The site on this TerB family tellurite resistance protein from Bacteroidales poses a mixed chemical problem. An exposed loop offers hydrophobic side chains and backbone hydrogen-bonding groups, while the helices beside it carry both acids and bases. An antibody Fv must cover the greasy surface and compensate the polar groups that lose their water. All structures and binding effects described here are predicted by computation, and none is measured in a laboratory.

Target sequence: MDALVKSQFLCLYCMVLADGIIDALEMEKLYKIGTEQYGLTQAEITSAVRDAGTSFIFPESLPDKIRLLMNLAEIALADNDIDPTEKALMRKYIIKMGFLESNADGISDFIFSAVQNHLTLEQVLNSISNN

Starting Fv: VH: EVQLVESGGGLVQPGGSLRLSCAASGFTLDDYSTHWVRQAPGKGLEWVSAIFSGEGYTYYADSVKGRFTISRDNSKNTLYLQMNSLRAEDTAVYYCARVLGDKDGKPSFNMVWGQGTLVTVSS VL: DIQMTQSPSSLSASVGDRVTITCQASQDVFKFFNWYQQKPGKAPKLLIYDTSNLQTGVPSRFSGSGSGTDFTFTISSLQPEDIATYYCQQYLFVHLTFGQGTKVEIK

Predicted starting complex, target first:
């Protein structure tokens, strides 16, 4: 498994762990993302999460950054409620991806809203470009 | 009144070191991200480094990475740039700057700039 | 890093002329985009923030437009005090990048 893919699933798994309780709905979203977006088997996803190294590698391109942020939001919204620890972790990832700190809250709010309204990545990227 | 005042510039030989200071007043430095931006004589603006609020993540331009260190002392409300292994191409006016408005939930994308301090690296 | 390509590098115009400066980002920066004016020996002065918003105290003859990768700065009627170098800037990412500047002179 690619080191970038492992790093992405480590980020997603950290979102699952953010409130200290592994939620079945959040884990279901994690496996769905892995199978539908990356073509991974459940065993490969489980191996990535268990074998999560100490390396964090974030995507470099803007579309890939937005995809990861949308997947993080999907997991956080699994029960239609965002707790403060998940919101804080989202902000931290936005900052670690190299966005300017003053933009972090606006980006977070936009991504959560987009996911709540069931926008696709393409729709989000087109909306950002036109907006 | 928000103010940023740079100091510590001067003449230094190649390979030398210099520490720039930026004294902040009218705001708490730890509450905002702050940046160093430089301008070589007759040239454009070049971003050098940033330090984020709170946890203080640091970022550097490739041209200075490993040689320059940004830091702040919250007890003195002062931002620093430690410059080591200086080169002639580091000759510039160095500005410190703060991004306005992220504290109140209403973004302001204005940067407040200091007056600048000149660093000359010459034999 | 996001490269900012600013055009032209210099221009001469008469008082009253419309002046247009363009800037292209190497990747999409949405509307996270500023324009600055700098006079010799002075720090840069913000004129336009968020692509099109006029900073307080800036004359209405200055305007900005664009989005994504293509941005335009306009002085509707050039005045003698507008002689300066103008810079575009993206601020989507912490690694701020600026155009190389456009020097504006009076004929």
């Amino acid at each position: 498994m690619d080191a970038l893919v492992k790093s992405q699933f480590l980020c997603l798994y950290c979102m699952v762990l953010a409130d200290g309780i592994i939620d079945a709905l959040e884990m279901e979203k994690l496996y769905k993302i892995g199978t539908e977006q990356y073509g991974l088997t459940q065993a490969e996803i489980t191996s990535a999460v268990r074998d999560a190294g100490t390396s964090f590698i974030f995507p470099e391109s803007l579309p890939d950054k937005i995809r990861l942020l949308m997947n993080l939001a999907e997991i956080a919204l699994a029960d239609n409620d965002i707790d403060p620890t998940e919101k804080a972790l989202m902000r931290k990832y936005i900052i670690k991806m190299g966005f300017l700190e003053s933009n972090a809250d606006g980006i977070s709010d936009f991504i959560f809203s987009a996911v709540q309204n069931h926008l696709t990545l393409e729709q989000v990227l087109n909306s950002i470009s036109n907006n | 009144e928000v103010q940023l005042v740079e100091s510590g510039g001067g003449l230094v030989q190649p390979g030398g070191s210099l520490r720039l200071s930026c004294a902040a007043s009218g705001f708490t430095l730890d509450d905002y991200s702050t940046h160093w931006v430089r301008q070589a004589p007759g040239k454009g603006l070049e971003w050098v480094s940033a330090i984020f609020s709170g946890e203080g993540y640091t970022y550097y331009a490739d041209s200075v990475k490993g040689r320059f260190t940004i830091s702040r002392d919250n007890s003195k409300n002062t931002l620093y740039l430690q410059m080591n292994s200086l080169r002639a191409e580091d000759t510039a006016v160095y500005y410190c700057a703060r991004v306005l408005g992220d504290k109140d939930g209403k973004p302001s994308f204005n940067m407040v700039w200091g007056q600048g301090t000149l660093v000359t690296v010459s034999s | 890093d996001i490269q900012m390509t600013q055009s032209p590098s210099s221009l001469s115009a008469s008082v009253g002329d419309r002046v247009t400066i363009t800037c292209q980002a190497s990747q999409d920066v949405f509307k996270f985009f500023n324009w600055y004016q700098q006079k010799p020996g002075k720090a840069p002065k913000l004129l336009i923030y968020d692509t099109s918003n006029l900073q307080t105290g800036v004359p209405s003859r200055f305007s900005g437009s664009g989005s994504g990768t293509d941005f335009t700065f306009t002085i509707s009627s050039l005045q003698p005090e507008d002689i300066a170098t103008y810079y575009c800037q993206q601020y989507l990412f912490v690694h701020l990048t600026f155009g190389q500047g456009t020097k504006v002179e009076i004929k």

Numbering runs sequentially along each chain. Each mutant is compared with the reference, the best design so far, which is initially the starting Fv.

Heavy-chain p.Tyr32Asp + light-chain p.Leu92Asp is predicted to be strongly deleterious and is discarded. In the reference, heavy-chain Tyr32 grazes target Glu101, while light-chain Leu92 rests on target Phe99 and pairs its backbone with that of target Leu100. The mutant cannot be placed reliably. A carboxylate against the hydrophobic loop is a plausible cause, although either substitution could contribute.

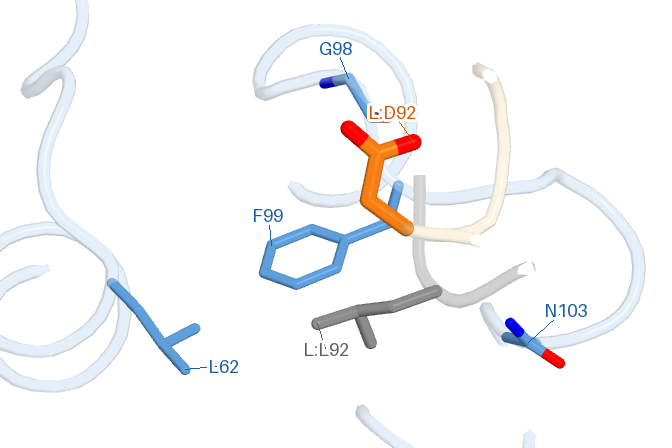
Light-chain p.Leu92Asp is laid onto the reference pose near target Leu62, Gly98, Phe99 and Asn103, with the old side chain gray, the new one orange and target residues blue. In every panel, a dashed line is a polar contact in that particular model; a bond that most other predictions lack is treated as absent in the text.

Light-chain p.Phe32Tyr is predicted to be beneficial, and this mutant becomes the reference. Both rings lie against target Asn103. The added hydroxyl may suit this polar neighbourhood, but no new hydrogen bond appears, so the contacts leave the gain unexplained.

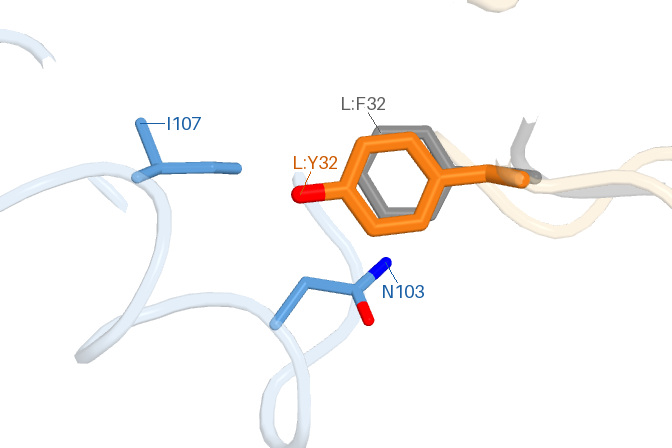
Light-chain p.Phe32Tyr is shown with target Asn103 and Ile107.

For heavy-chain p.Ser53Tyr + light-chain p.Phe30Leu, the prediction is neutral, and the reference stands. Heavy-chain Tyr53 keeps the backbone hydrogen bond to target Glu101, trades the serine's side-chain bond for packing, and bonds to target Arg91. Light-chain Leu30 touches target Ile128 as well as Leu62. Elsewhere, heavy-chain Ser33 bonds to target Glu101 and light-chain Asp28 meets target Leu62, but heavy-chain Phe109 leaves target Leu100. Gains and losses may cancel.

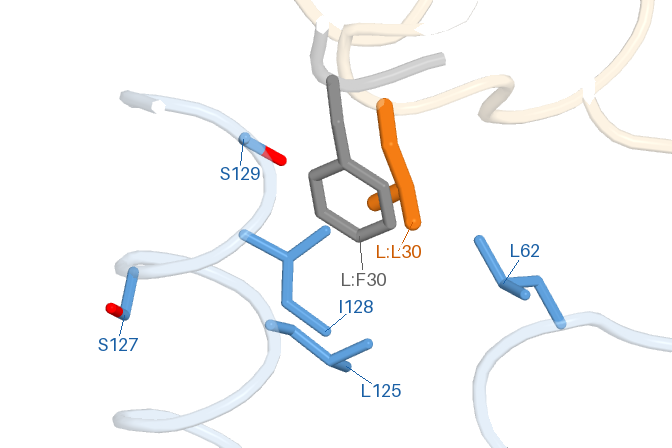
Light-chain p.Phe30Leu is shown with target Leu62, Leu125, Ser127, Ile128 and Ser129.

The mutant heavy-chain p.Gly54Glu + light-chain p.Phe30Leu is predicted to be beneficial, and both substitutions are carried forward. Where glycine has no lasting contact, heavy-chain Glu54 in CDR-H2 forms a salt bridge with target Arg91 and a backbone hydrogen bond to target Glu101, despite the latter's like charge. Light-chain Leu30 again spans target Leu62 and Ile128, and light-chain Leu96 reaches target Leu100. Since the preceding mutant shares the light-chain substitution, the salt bridge is the likelier source of the gain, though the glutamate is not tested alone.

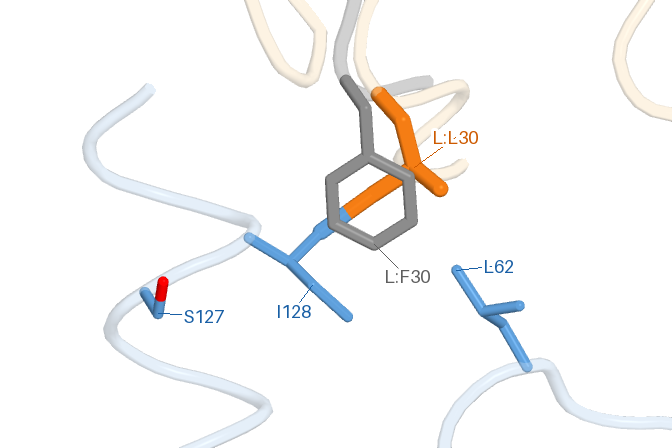
Light-chain p.Phe30Leu is shown with target Leu62, Ser127 and Ile128.

Heavy-chain p.Tyr59Trp + p.Phe109Ser is predicted to be neutral and is not kept. Heavy-chain Trp59 settles against target Gly98, whereas the tyrosine only brushes target Ile95. Heavy-chain Ser109 gives up the phenylalanine's contact with target Leu100. Heavy-chain Glu54 also gains packing against target Ile95, while heavy-chain Ser53 loses a hydrogen bond to target Glu101. Contact seems to be redistributed without net profit.

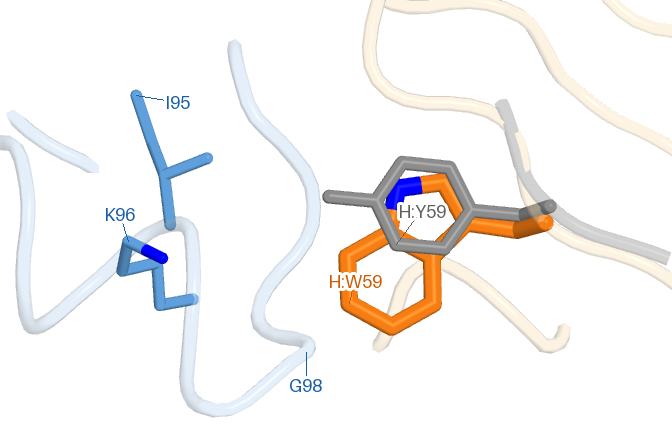
Heavy-chain p.Tyr59Trp is shown with target Ile95, Lys96 and Gly98.

Heavy-chain p.Phe52Ile + light-chain p.Tyr32Val is predicted to be deleterious, leaving the reference unchanged. Heavy-chain Phe52 covers target Ile95, Leu100 and Glu101, of which isoleucine retains only Glu101. Light-chain Val32 scarcely reaches target Asn103, and light-chain Tyr91 loses its packing there too. The smaller, beta-branched side chains apparently cannot fill the space of the rings.

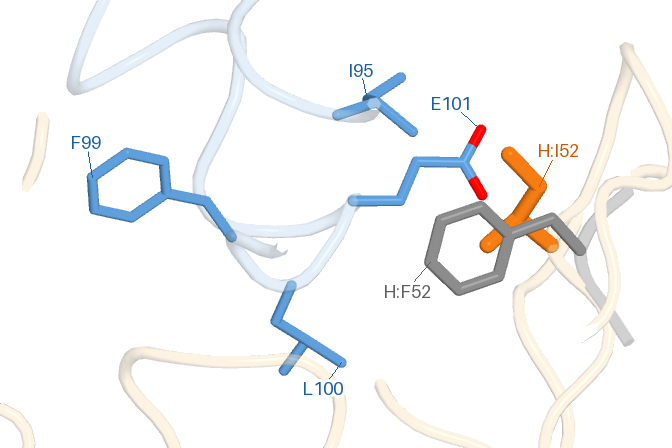
Heavy-chain p.Phe52Ile is shown with target Ile95, Phe99, Leu100 and Glu101.

At the same positions, heavy-chain p.Phe52Leu + light-chain p.Tyr32His is predicted to be neutral and is not adopted. Heavy-chain Leu52 likewise keeps only target Glu101, light-chain His32 and Tyr91 lose their packing against target Asn103, and light-chain Leu96 leaves target Leu100. These losses resemble those of the preceding mutant, so contacts do not explain the milder outcome. Avoiding beta-branching may help.

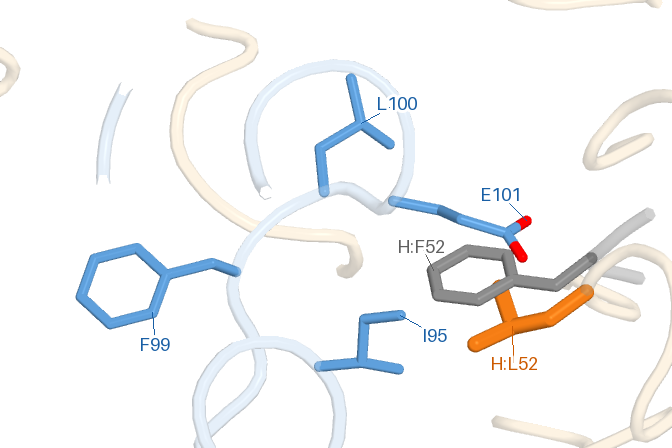
Heavy-chain p.Phe52Leu is shown with target Ile95, Phe99, Leu100 and Glu101.

The single substitution heavy-chain p.Gly101Arg is predicted to be neutral, so the reference remains. In CDR-H3, the arginine lies against target Ser102, which glycine hardly touches. It forms no hydrogen bond, and packing alone may not repay the cost of restraining a long, charged side chain.

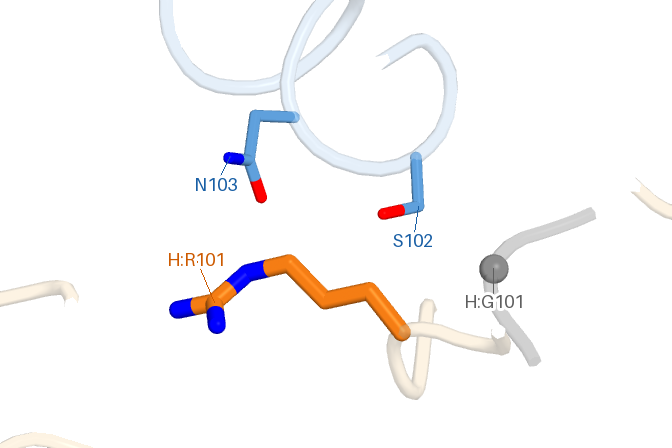
Heavy-chain p.Gly101Arg is shown with target Ser102 and Asn103.

Heavy-chain p.Val99Ile + p.Gly105Ser, also in CDR-H3, is predicted to be neutral and is set aside. Heavy-chain Val99 skims target Leu100 and Ser102, and the larger isoleucine makes firmer contact with that leucine. Heavy-chain position 105 has no stable target contact before or after. The extra methylene seems to add too little to matter.

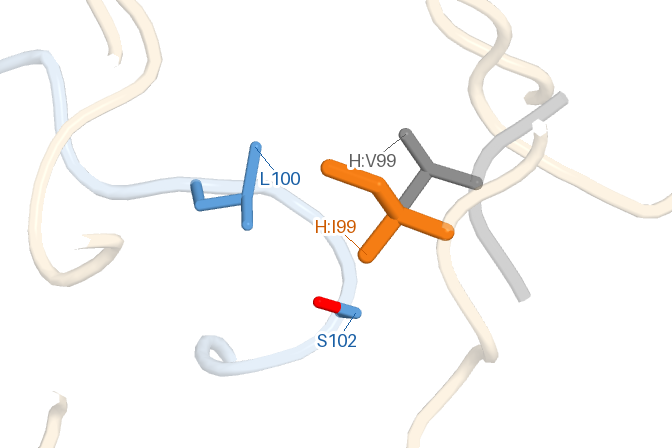
Heavy-chain p.Val99Ile is shown with target Leu100 and Ser102.

Together, heavy-chain p.Phe52Tyr + p.Gly101Arg + light-chain p.Phe93Tyr are predicted to be beneficial, and all three enter the reference. Heavy-chain Tyr52 preserves the ring's contacts with target Ile95, Leu100 and Glu101 and adds hydrogen bonds to the backbone of target Phe99 and Glu101. Heavy-chain Arg101 now lies along target Ser102 and Asn103 and bonds to the latter. Light-chain Tyr93 covers target Lys65, Gly98 and Phe99, just as phenylalanine does. Because the arginine alone is neutral, satisfying the loop's backbone with a hydroxyl is an attractive explanation, but the substitutions may cooperate and none can take sole credit.

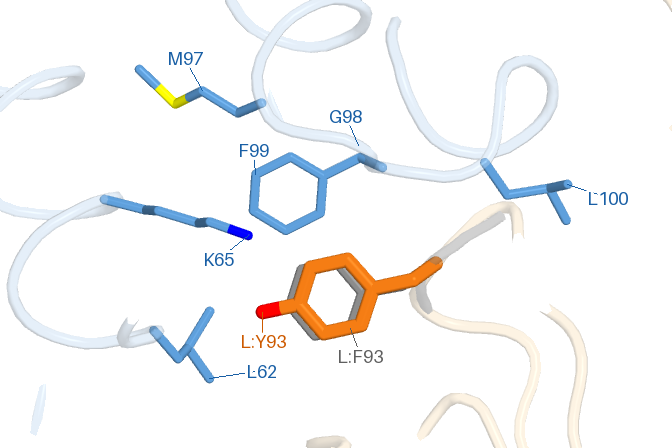
Light-chain p.Phe93Tyr is shown with target Leu62, Lys65 and Met97 through Leu100.

With heavy-chain p.Ser33Asp + light-chain p.Leu30Gln, the mutant is predicted to be beneficial and replaces the reference. Heavy-chain Ser33 in CDR-H1 makes only glancing contact with target Glu101. Aspartate fits against target Leu100 and Glu101 and hydrogen-bonds to the backbone of target Glu101 and Ser102 and to the Ser102 hydroxyl. Backbone amides at the start of a helix often welcome a carboxylate, which may outweigh repulsion from target Glu101. Light-chain Gln30 retains contact with target Leu62 and Ile128 and adds a bond to the backbone of target Leu125.

Nearby, heavy-chain Glu54 and Val99 gain packing against target Ile95 and Ser102, respectively. Heavy-chain Ser53 loses a bond to target Glu101, and light-chain Val94 leaves target Leu100. The new hydrogen bonds plausibly dominate, though each substitution's share is unknown.

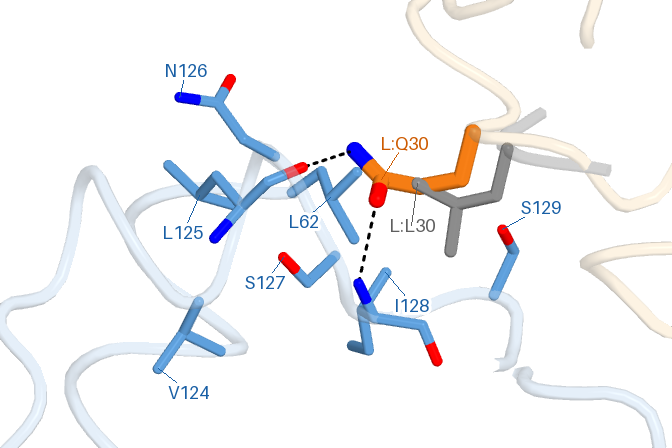
Light-chain p.Leu30Gln is shown with target Leu62 and Val124 through Ser129.

Heavy-chain p.Asp31Ser + p.Tyr52Arg + p.Glu54Asp is predicted to be strongly deleterious and is dropped. No dependable complex emerges, so interpretation rests on the reference, where heavy-chain Asp31 has no persistent contact. Heavy-chain Arg52 would replace a well-seated ring with a positive charge near target Arg91, and the shorter heavy-chain Asp54 might fail to sustain the salt bridge.

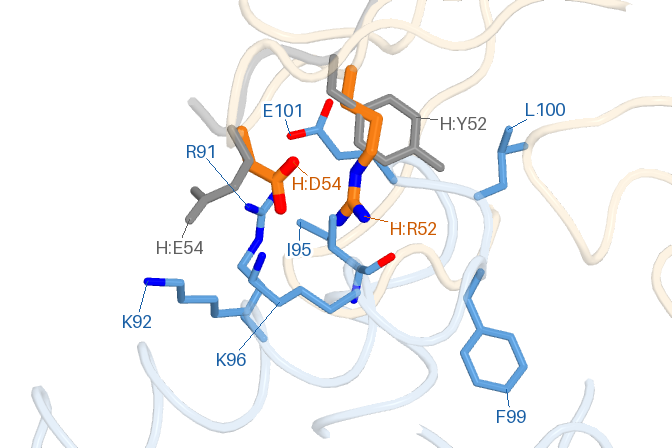
Heavy-chain p.Tyr52Arg + p.Glu54Asp is laid onto the reference pose near target Arg91, Lys92, Ile95, Lys96 and Phe99 through Glu101.

For heavy-chain p.Glu54Ile + light-chain p.Leu92Ala, the predicted effect is strongly deleterious, and neither is retained. The mutant's placement is uncertain. Isoleucine cannot form the salt bridge to target Arg91, and alanine is probably too short to cover target Leu62 and Phe99 as leucine does. Both mutants that remove light-chain Leu92 fare very poorly, suggesting that its bulk matters, although each carries another substitution.

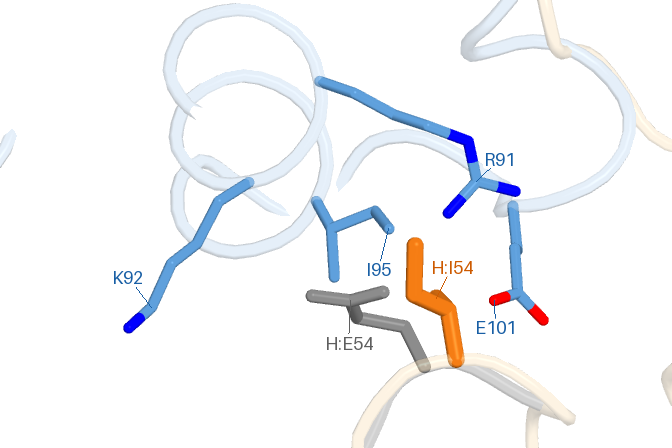
Heavy-chain p.Glu54Ile is laid onto the reference pose near target Arg91, Lys92, Ile95 and Glu101.

Heavy-chain p.Tyr59Phe + light-chain p.Gln30Glu is predicted to be strongly deleterious, and the reference holds. The mutant yields no trustworthy binding geometry. In the reference, heavy-chain Tyr59 only brushes target Ile95, whereas light-chain Gln30 bonds to the backbone of target Leu125. Glutamate would lose the amide's hydrogen-bond donor and put a charge beside target Leu62 and Ile128. That is a plausible cause, but loss of the tyrosine hydroxyl cannot be excluded.

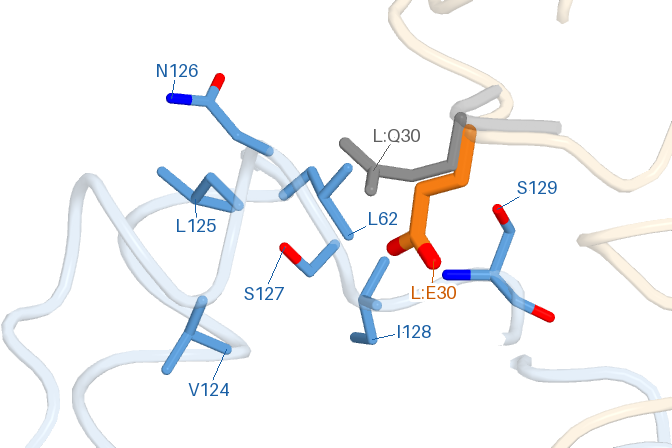
Light-chain p.Gln30Glu is laid onto the reference pose near target Leu62 and Val124 through Ser129.

The best design overall carries heavy-chain p.Ser33Asp + p.Phe52Tyr + p.Gly54Glu + p.Gly101Arg and light-chain p.Phe30Gln + p.Phe32Tyr + p.Phe93Tyr. This combination is predicted to be strongly beneficial relative to the start, and its interface is modelled with confidence.

Final Fv: VH: EVQLVESGGGLVQPGGSLRLSCAASGFTLDDYDTHWVRQAPGKGLEWVSAIYSEEGYTYYADSVKGRFTISRDNSKNTLYLQMNSLRAEDTAVYYCARVLRDKDGKPSFNMVWGQGTLVTVSS VL: DIQMTQSPSSLSASVGDRVTITCQASQDVQKYFNWYQQKPGKAPKLLIYDTSNLQTGVPSRFSGSGSGTDFTFTISSLQPEDIATYYCQQYLYVHLTFGQGTKVEIK

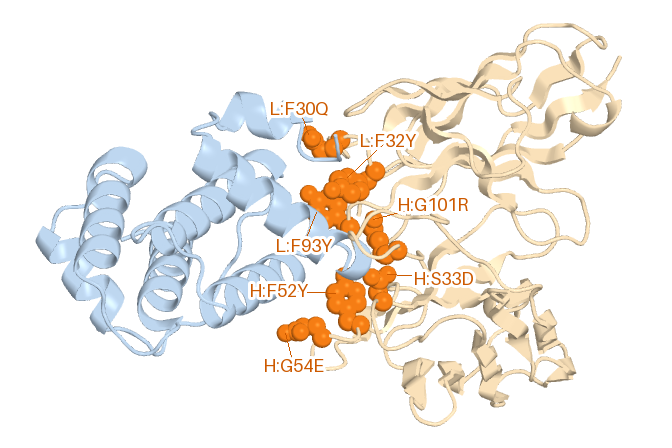
The whole final complex is shown with the target pale blue, the binder pale orange and the side chains that differ from the start as orange spheres.

The predictions favor a binder that covers the target from Gly98 to Asn103 while hydrogen-bonding to its backbone. On the heavy-chain side, they favor Tyr52 for its ring and hydroxyl, Asp33 as a short acceptor at target Glu101 and Ser102, and Glu54 as an acid long enough to reach target Arg91. Heavy-chain Arg101 can bond to target Asn103 but brings no predicted gain alone. On the light-chain side, they favor hydrophobic Leu92 and an aromatic residue at 93 against target Phe99, backbone pairing through positions 92 and 94, Tyr32 beside target Asn103, and an uncharged amide at 30 facing the backbone of target Leu125.

The predictions disfavor mutants that put acids at light-chain 30 or 92, shrink light-chain Leu92, put arginine at heavy-chain 52, shorten or remove the heavy-chain 54 acid, or place beta-branched residues at both heavy-chain 52 and light-chain 32. These cautions all come from combined substitutions, so the individual causes remain inferences. Extra packing alone does little here, and the favored designs keep the main hydrophobic contacts while adding well-placed polar groups.